Designing a nanobody against a TetR-like C-terminal domain

The target is a TetR-like C-terminal domain-containing protein from Bacillales, and the sequence may cover just one domain. The site is mostly helical, with hydrophobic residues lying beside several acidic ones.

Target sequence: MLSSKGAPTFRTSFLTFVIEELEADVVTTTGLNEGLSHEIVLRFFGAAIVEIVEAWITGGLTEPAEVVARQMGSLLDRNL

Starting nanobody: EVQLVESGGGLVQPGGSLRLSCAASGVPSSSPLTGWFRQAPGKGREFVATHYDSKDGIRTNYADSVKGRFTISRDNAGNSVYLQMNSLRAEDTAVYYCLFLLLDSGKRFGFSAYWGQGTQVTVSS

Structure prediction before any mutation:
């Protein structure tokens, strides 16, 4: 479990970073998510990415980084 | 390929200061999230600080235990990340690791994480 001494500021920092990178490169106003709130879509996928990467960094996910990246990319490709 | 080399660790008395450096080579022209983590013997790796250059300016975040005492910074070229550690305490004793996270935002989402080998900081009275 994450330390309880303060808010998990790494997770918050990383989520903000991920959302900004997704905004720079992802069009969410057309396609499979047409009609959905842009912010909700970005936070939905951003939170998923952050959870997976944090688990990988902390040793909770043991798969090689390239496998994790490829599978995350496939999920995003299929759902955006 | 990205390579990270930490330096600046050492033995220091309580109340003293150290400046850690993380020299990066091979960093792509993206804006990585950079940071410092630390690990004391018998404990898990603990977040210390993050830095990235957002569209709205530089963003930094710190663990509550170091806020006000530690400062993370990055040089203008972006190849080095620093951790200025002031008012050091025994509880700061740990191996400090720098981290670079890069998101590859091409046609397929990608992720790369790089760690340095660590530099030892020992605060002893």
């Amino acid at each position: 479990m994450l330390s309880s001494k303060g808010a998990p500021t790494f997770r918050t920092s990383f989520l903000t970073f991920v959302i900004e990178e997704l905004e720079a490169d992802v069009v969410t106003t057309t396609g499979l998510n047409e009609g959905l709130s842009h912010e909700i879509v970005l936070r939905f996928f951003g939170a998923a990415i952050v959870e997976i990467v944090e688990a990988w960094i902390t040793g909770g996910l043991t798969e090689p980084a390239e496998v994790v990246a490829r599978q995350m990319g496939s999920l995003l490709d299929r759902n955006l | 390929e990205v390579q990270l080399v930490e330096s600046g660790g050492g033995l220091v008395q309580p109340g003293g200061s150290l400046r850690l450096s993380c020299a990066a080579s091979g960093v792509p022209s993206s804006s990585p999230l950079t940071g410092w983590f630390r690990q004391a013997p018998g404990k898990g790796r603990e977040f210390v600080a993050t830095h990235y250059d957002s569209k709205d300016g530089i963003r930094t975040n710190y663990a509550d235990s170091v806020k006000g005492r530690f400062t993370i910074s990055r040089d203008n070229a972006g190849n080095s990340v620093y951790l200025q550690m002031n008012s050091l305490r025994a509880e700061d004793t740990a191996v400090y690791y720098c981290l670079f996270l890069l998101l590859d935002s091409g046609k397929r989402f990608g992720f790369s994480a790089y760690w340095g080998q660590g530099t030892q900081v020992t605060v002893s009275s």

All structures and binding changes here are a computer model's predictions rather than experimental observations. Numbering runs sequentially along each chain and follows no antibody scheme. Residues belong to the binder unless labelled as the target's. Each candidate is made from, and compared with, the working design, meaning the best so far.

1. The first candidate carries T50→R and G110→A. In CDR2, T50 rests against target F10 and hydrogen-bonds to target S13, while G110 in CDR3 grazes target A69. It ranks far worse and is dropped. No reliable binding pose emerges. Arginine may be too long and charged for threonine's place, though either mutation could be responsible.

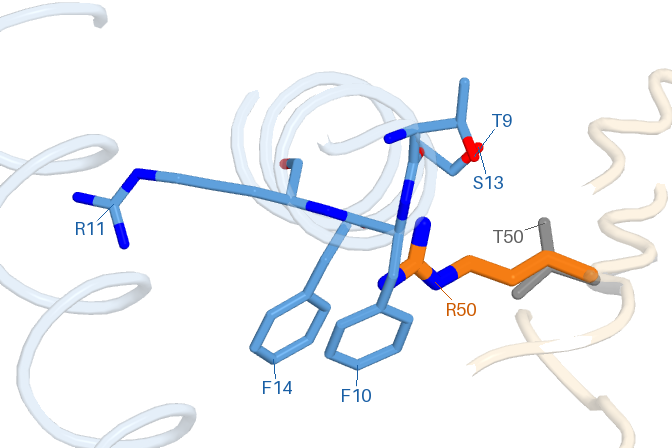
T50→R is overlaid on the earlier pose near target F10 and S13, with the old side chain gray, the new one orange and target residues blue. Throughout, dashed lines are the polar contacts of just the one model drawn; only those that persist from model to model count as bonds in the text.

2. Y52→R, K55→Y and R59→N all alter CDR2. Y52 lies against target F17 and E20, K55 brushes target E20, and R59 touches target T16 and salt-bridges to target E20. The predicted effect is negative, and none is kept. The pose is uncertain, but losing both an aromatic contact and a charge pair could explain the result.

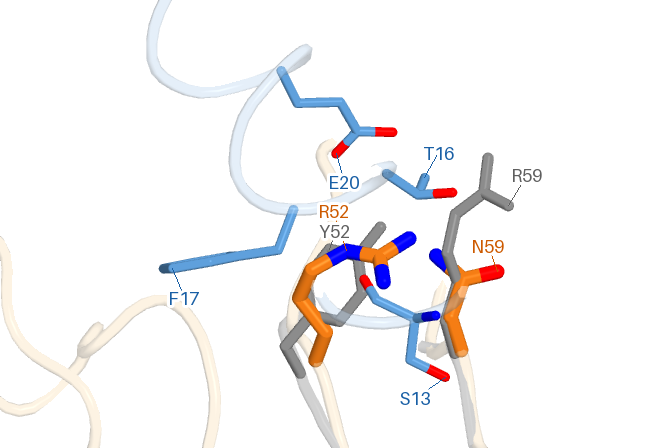
Y52→R and R59→N are overlaid on the earlier pose beside target T16, F17 and E20.

3. Next come P32→V in CDR1 and L101→R and F109→M in CDR3. P32 skims target F17, L101 meets target F10 and F14, and F109 touches target L76. The combination is predicted to be strongly deleterious and is discarded. The model cannot place it dependably; burying arginine among phenylalanines is one plausible cost.

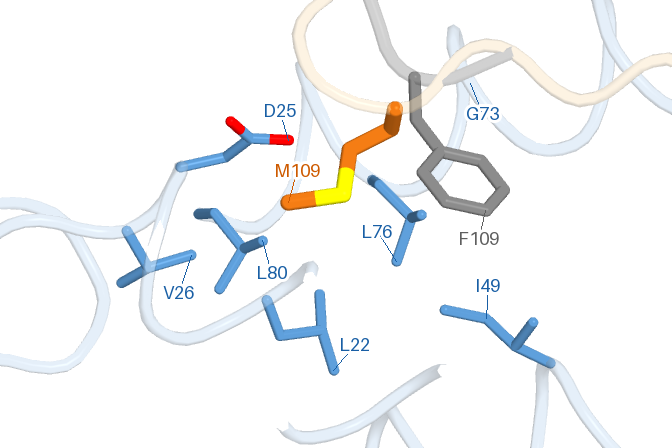
F109→M is shown with target L22, L76 and L80.

4. Y52→E alone replaces the ring lying against target F17 and E20. This candidate ranks worse, so tyrosine stays. Without a trustworthy pose, one can only infer that glutamate gives up ring contact and may repel target E20.

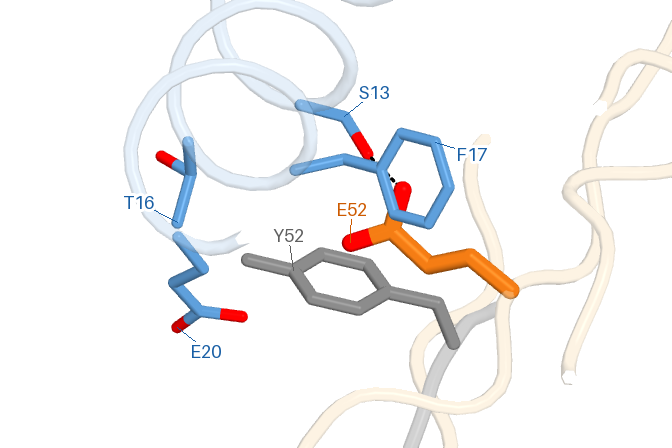
Y52→E is shown near target F17 and E20.

5. Y52→I changes the same tyrosine, alongside L99→V at a CDR3 residue that lightly touches target F10. The predicted effect is strongly negative, and both are dropped. Again the pose is unresolved. Charged and aliphatic replacements alike have fared poorly at 52, suggesting that the ring matters, although L99→V may contribute here.

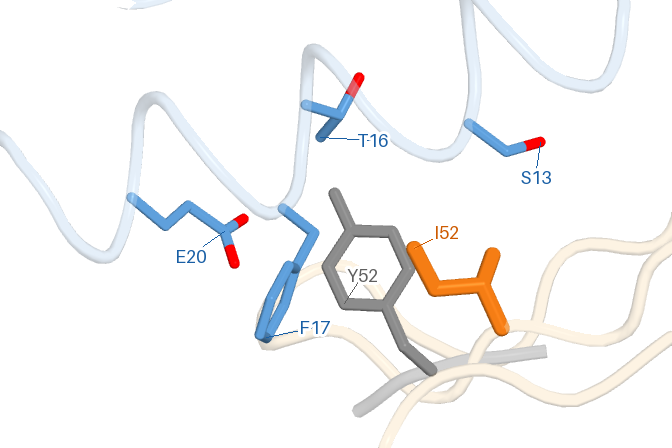
Y52→I is shown beside target T16, F17 and E20.

6. This candidate pairs L33→F in CDR1 with S105→R in CDR3. L33 contacts target F14 and F17, and S105 hydrogen-bonds to target D25. It ranks better and becomes the working design. F33 additionally reaches target F10 and S13, while R105 salt-bridges to target E21, though R59 loses its bridge. Fuller aromatic packing and the new charge pair may both help.

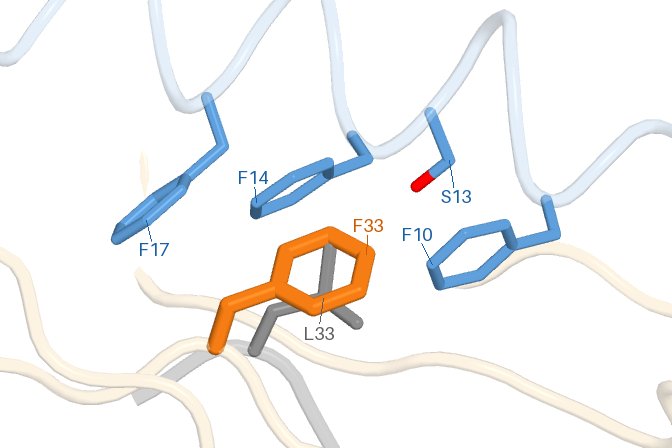
L33→F is shown among target F10, S13, F14 and F17.

7. P32→I and F33→Y change neighbours, one grazing target F17, the other contacting target F10, S13, F14 and F17. The pair is predicted to be neutral and is not adopted. I32 stays peripheral, and Y33 keeps the ring contacts while hydrogen-bonding to target S13. That bond may merely repay the cost of taking a hydroxyl out of water.

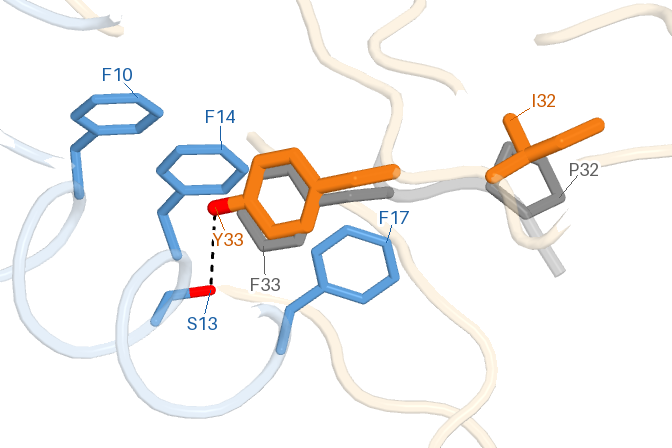
F33→Y and P32→I are shown with target F10, S13, F14 and F17.

8. S54→R in CDR2 accompanies A113→L in CDR3. S54 hydrogen-bonds to target E20, and A113 touches target W56. The predicted effect is positive, and both carry forward. R54 salt-bridges to target E20 and E21 and hydrogen-bonds to the target F17 backbone, while L113 extends to target V68 and A69. Each plausibly suits its surroundings, acidic and nonpolar respectively, but their shares are unknown.

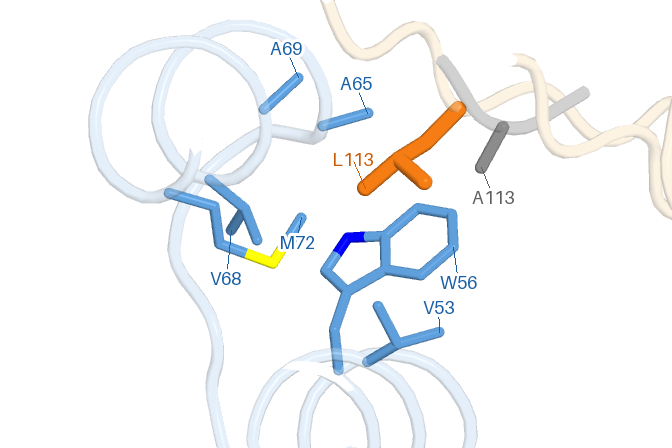
A113→L is shown near target W56, V68 and A69.

9. L103→A, R105→Y and F109→Y alter CDR3. L103 touches target E21, R105 now salt-bridges to target D25, and F109 spans target L22, D25, G73, L76, D77 and L80. The candidate ranks far worse and is set aside. A103 hardly reaches the target, Y105 makes no lasting contact, and Y109 loses target L22 and G73 despite hydrogen-bonding to the target D25 backbone. Together these losses probably loosen the loop's hold.

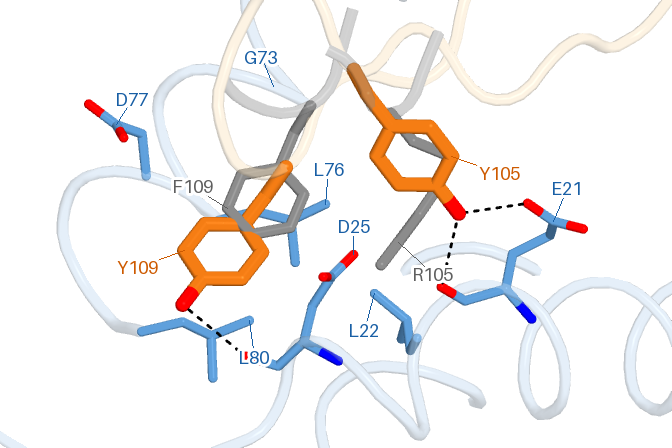
F109→Y and R105→Y are shown with target E21, L22, D25 and L76.

10. F33→N replaces the ring among target F10, F14 and F17, and T50→N the threonine touching target F10 and S13. This is predicted to be strongly deleterious, and neither is retained. The pose shifts, N33 keeps only target F17, and N50 keeps only the hydrogen bond to target S13. Polar amides probably cover this aromatic surface poorly.

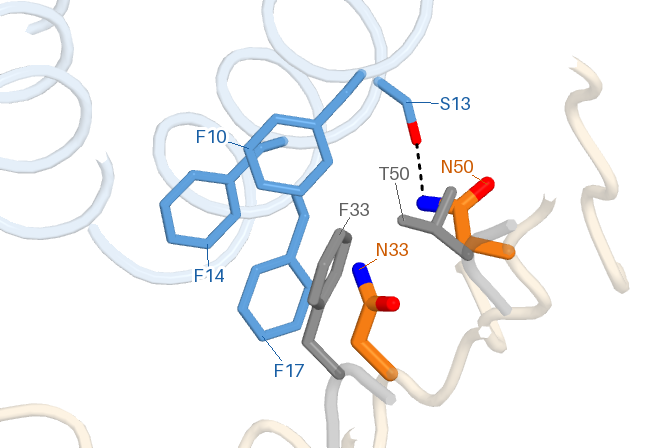
F33→N and T50→N are shown beside target F10, S13, F14 and F17.

11. F33→L alone restores the starting residue where phenylalanine meets target F10, S13, F14 and F17. It ranks far worse, so F33 remains. Leucine reaches only target F14, and R54 loses its contacts with target F17 and E21. This isolates position 33, where a broad ring apparently both fills the surface and helps seat CDR2.

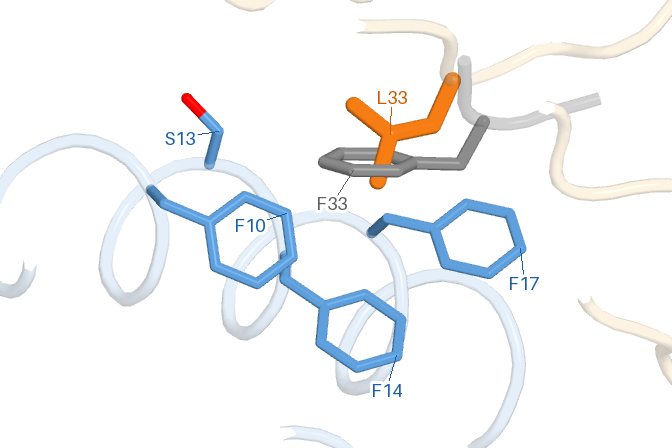
F33→L is shown with target F10, S13, F14 and F17.

12. R54→T changes the arginine bridging target E20 and E21, and F109→L the ring lying between target L22 and L80. The predicted effect is negative, leaving the working design unchanged. T54 only brushes target E20, and L109 retains just target L22. Either shorter side chain could account for the decline.

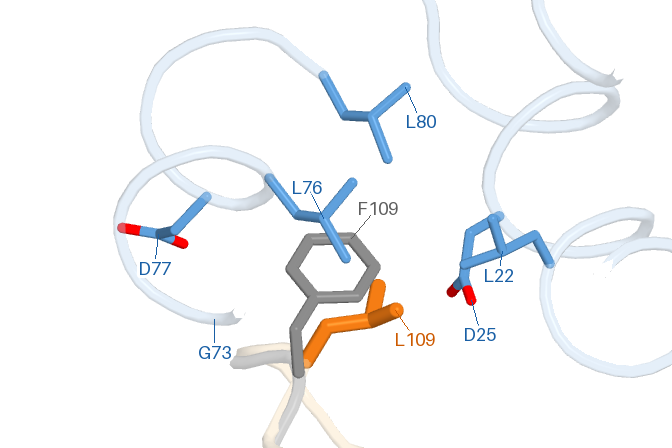
F109→L is shown near target L22, L76 and L80.

13. L101→F, R108→G and F111→I arrive together in CDR3. L101 contacts target F14 and V53, R108 salt-bridges to target D77, and F111 touches target I49, A69, M72, G73 and L76. The candidate ranks better and becomes the working design. F101 adds target F17 and I49, I111 keeps target A69, M72 and G73, and G108 gives up the bridge. Redistributing bulk may improve the fit, but no single mutation can be credited.

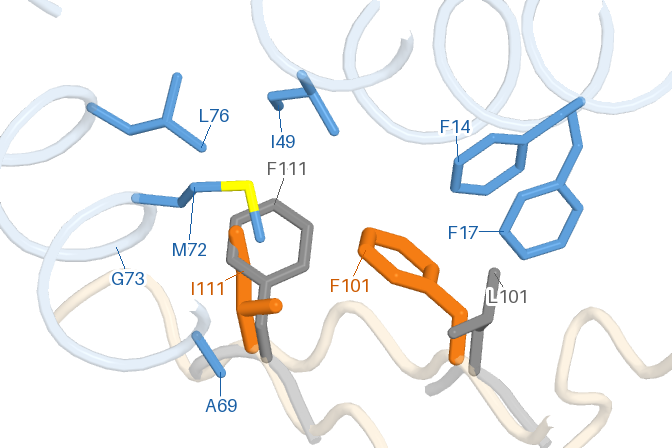
F111→I and L101→F are shown among target F14, F17, I49 and M72.

14. F109→W enlarges the ring contacting target L22, D25, L76, D77 and L80. It is predicted to be beneficial and is carried forward. Tryptophan keeps those contacts and a backbone hydrogen bond to target D77, and adds target V26. The wider coverage seems to outweigh R105 losing its bridge to target D25.

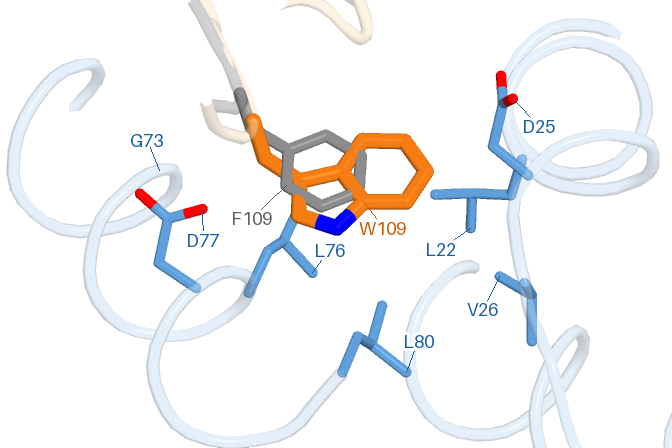
F109→W is shown with target L22, V26, L76 and L80.

15. R105→K and W109→Y change an arginine now paired with target D77 and the tryptophan that reaches target V26. The candidate ranks worse and is dropped. K105 salt-bridges to target D25 instead, and Y109 misses target V26. The smaller ring is a plausible cause, though the lysine may also matter.

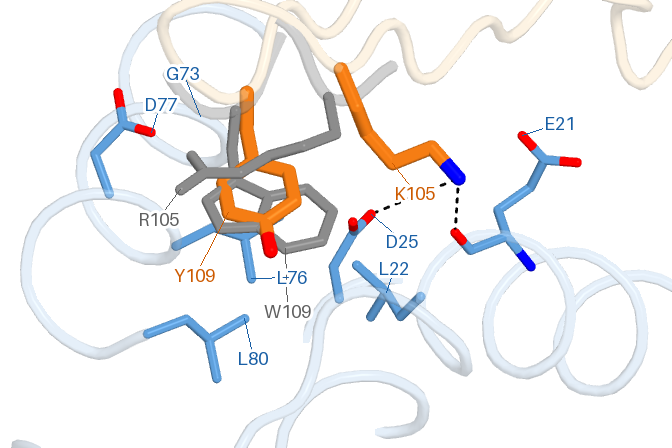
W109→Y and R105→K are shown near target D25, L76 and D77.

16. P32→A and S112→D, the latter in CDR3, affect residues that skim target F17 and A69, respectively. The ranking is essentially unchanged, and neither is kept. Both replacements remain marginal, probably leaving little to gain or lose.

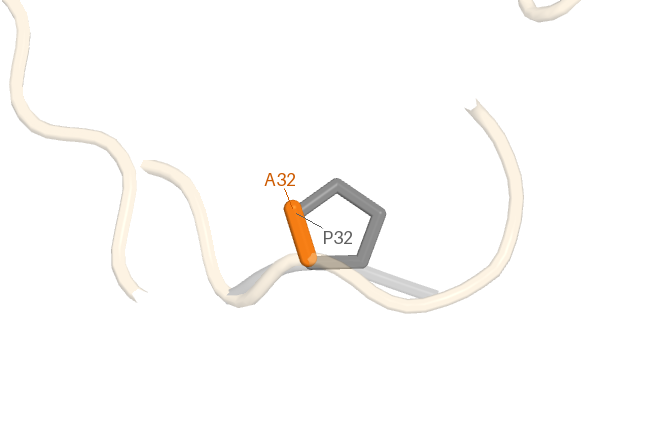
P32→A is shown with no target residue close enough to draw.

17. S31→R changes a CDR1 serine grazing target F17, and I58→V a CDR2 residue without persistent target contact. The predicted effect is neutral, so the working design stands. R31 contacts target F17 and salt-bridges to target E20 and E21, but R54 loses target F17 and E21. The arginines seem to compete for the same partners.

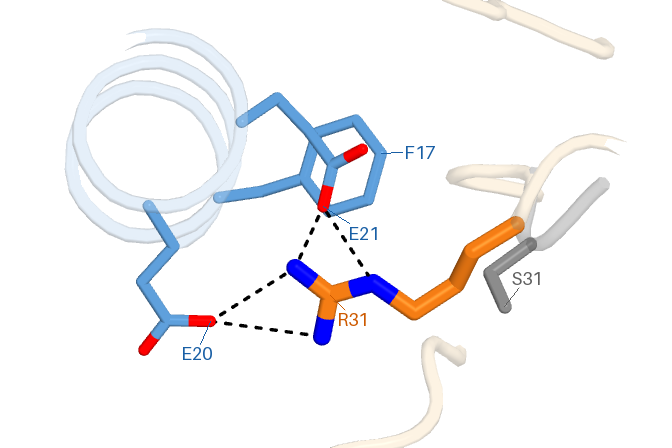
S31→R is shown beside target F17, E20 and E21.

18. F101→L and G108→L replace the ring touching target F14, F17, I49 and V53 and the glycine brushing target D77. The pair is predicted to be strongly deleterious and is discarded. L101 loses target F17 and I49, while L108 lies against target D77. Thinner packing at 101 is a likely cause, although replacing glycine could also strain the loop.

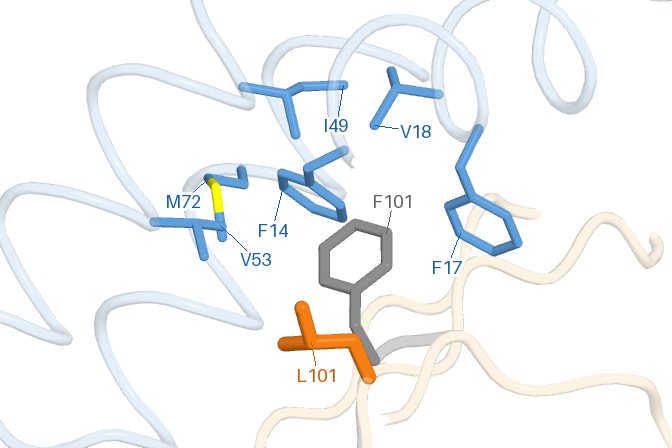
F101→L is shown among target F14, F17, I49 and V53.

The best design overall is candidate 14, which ranks far better than the start and has a confidently predicted interface. It carries L33→F, S54→R, L101→F, S105→R, R108→G, F109→W, F111→I and A113→L.

Final sequence: EVQLVESGGGLVQPGGSLRLSCAASGVPSSSPFTGWFRQAPGKGREFVATHYDRKDGIRTNYADSVKGRFTISRDNAGNSVYLQMNSLRAEDTAVYYCLFFLLDRGKGWGISLYWGQGTQVTVSS

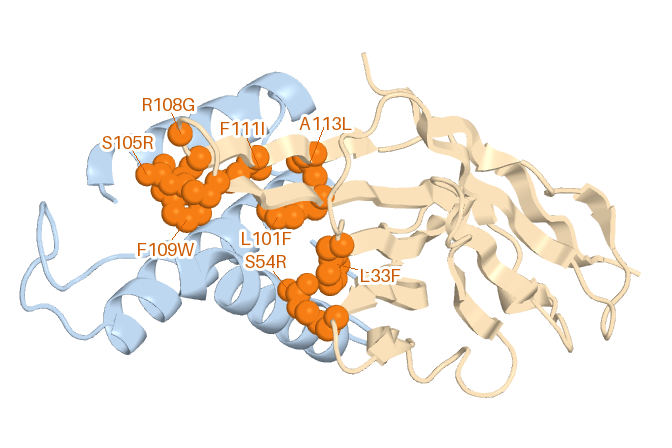
The final complex shows the target in pale blue and the binder in pale orange, with side chains that differ from the start as orange spheres.

For this target, the predictions favor broad aromatic side chains on its hydrophobic surfaces. Single mutations support phenylalanine at 33, against target F10, F14 and F17; tryptophan at 109, among target L22, V26, L76 and L80; and keeping tyrosine at 52, beside target F17. Evidence from combined mutations supports phenylalanine at 101, reaching target I49 and V53, and aliphatic residues at 103, 111 and 113. Framework residues F37, F47 and W115 add contacts with target F10, W56 and I57, but were never varied.

At the acidic edge, the predictions favor designs with arginine at 54 and 59, facing target E20 and E21, and at 105, near target D25 and D77. They disfavor shrinking the key rings or placing glutamate at 52 and, less certainly, arginine at 50 or 101. Extra hydrogen bonds or salt bridges are not expected to help automatically, particularly when a neighbour already uses the same partner.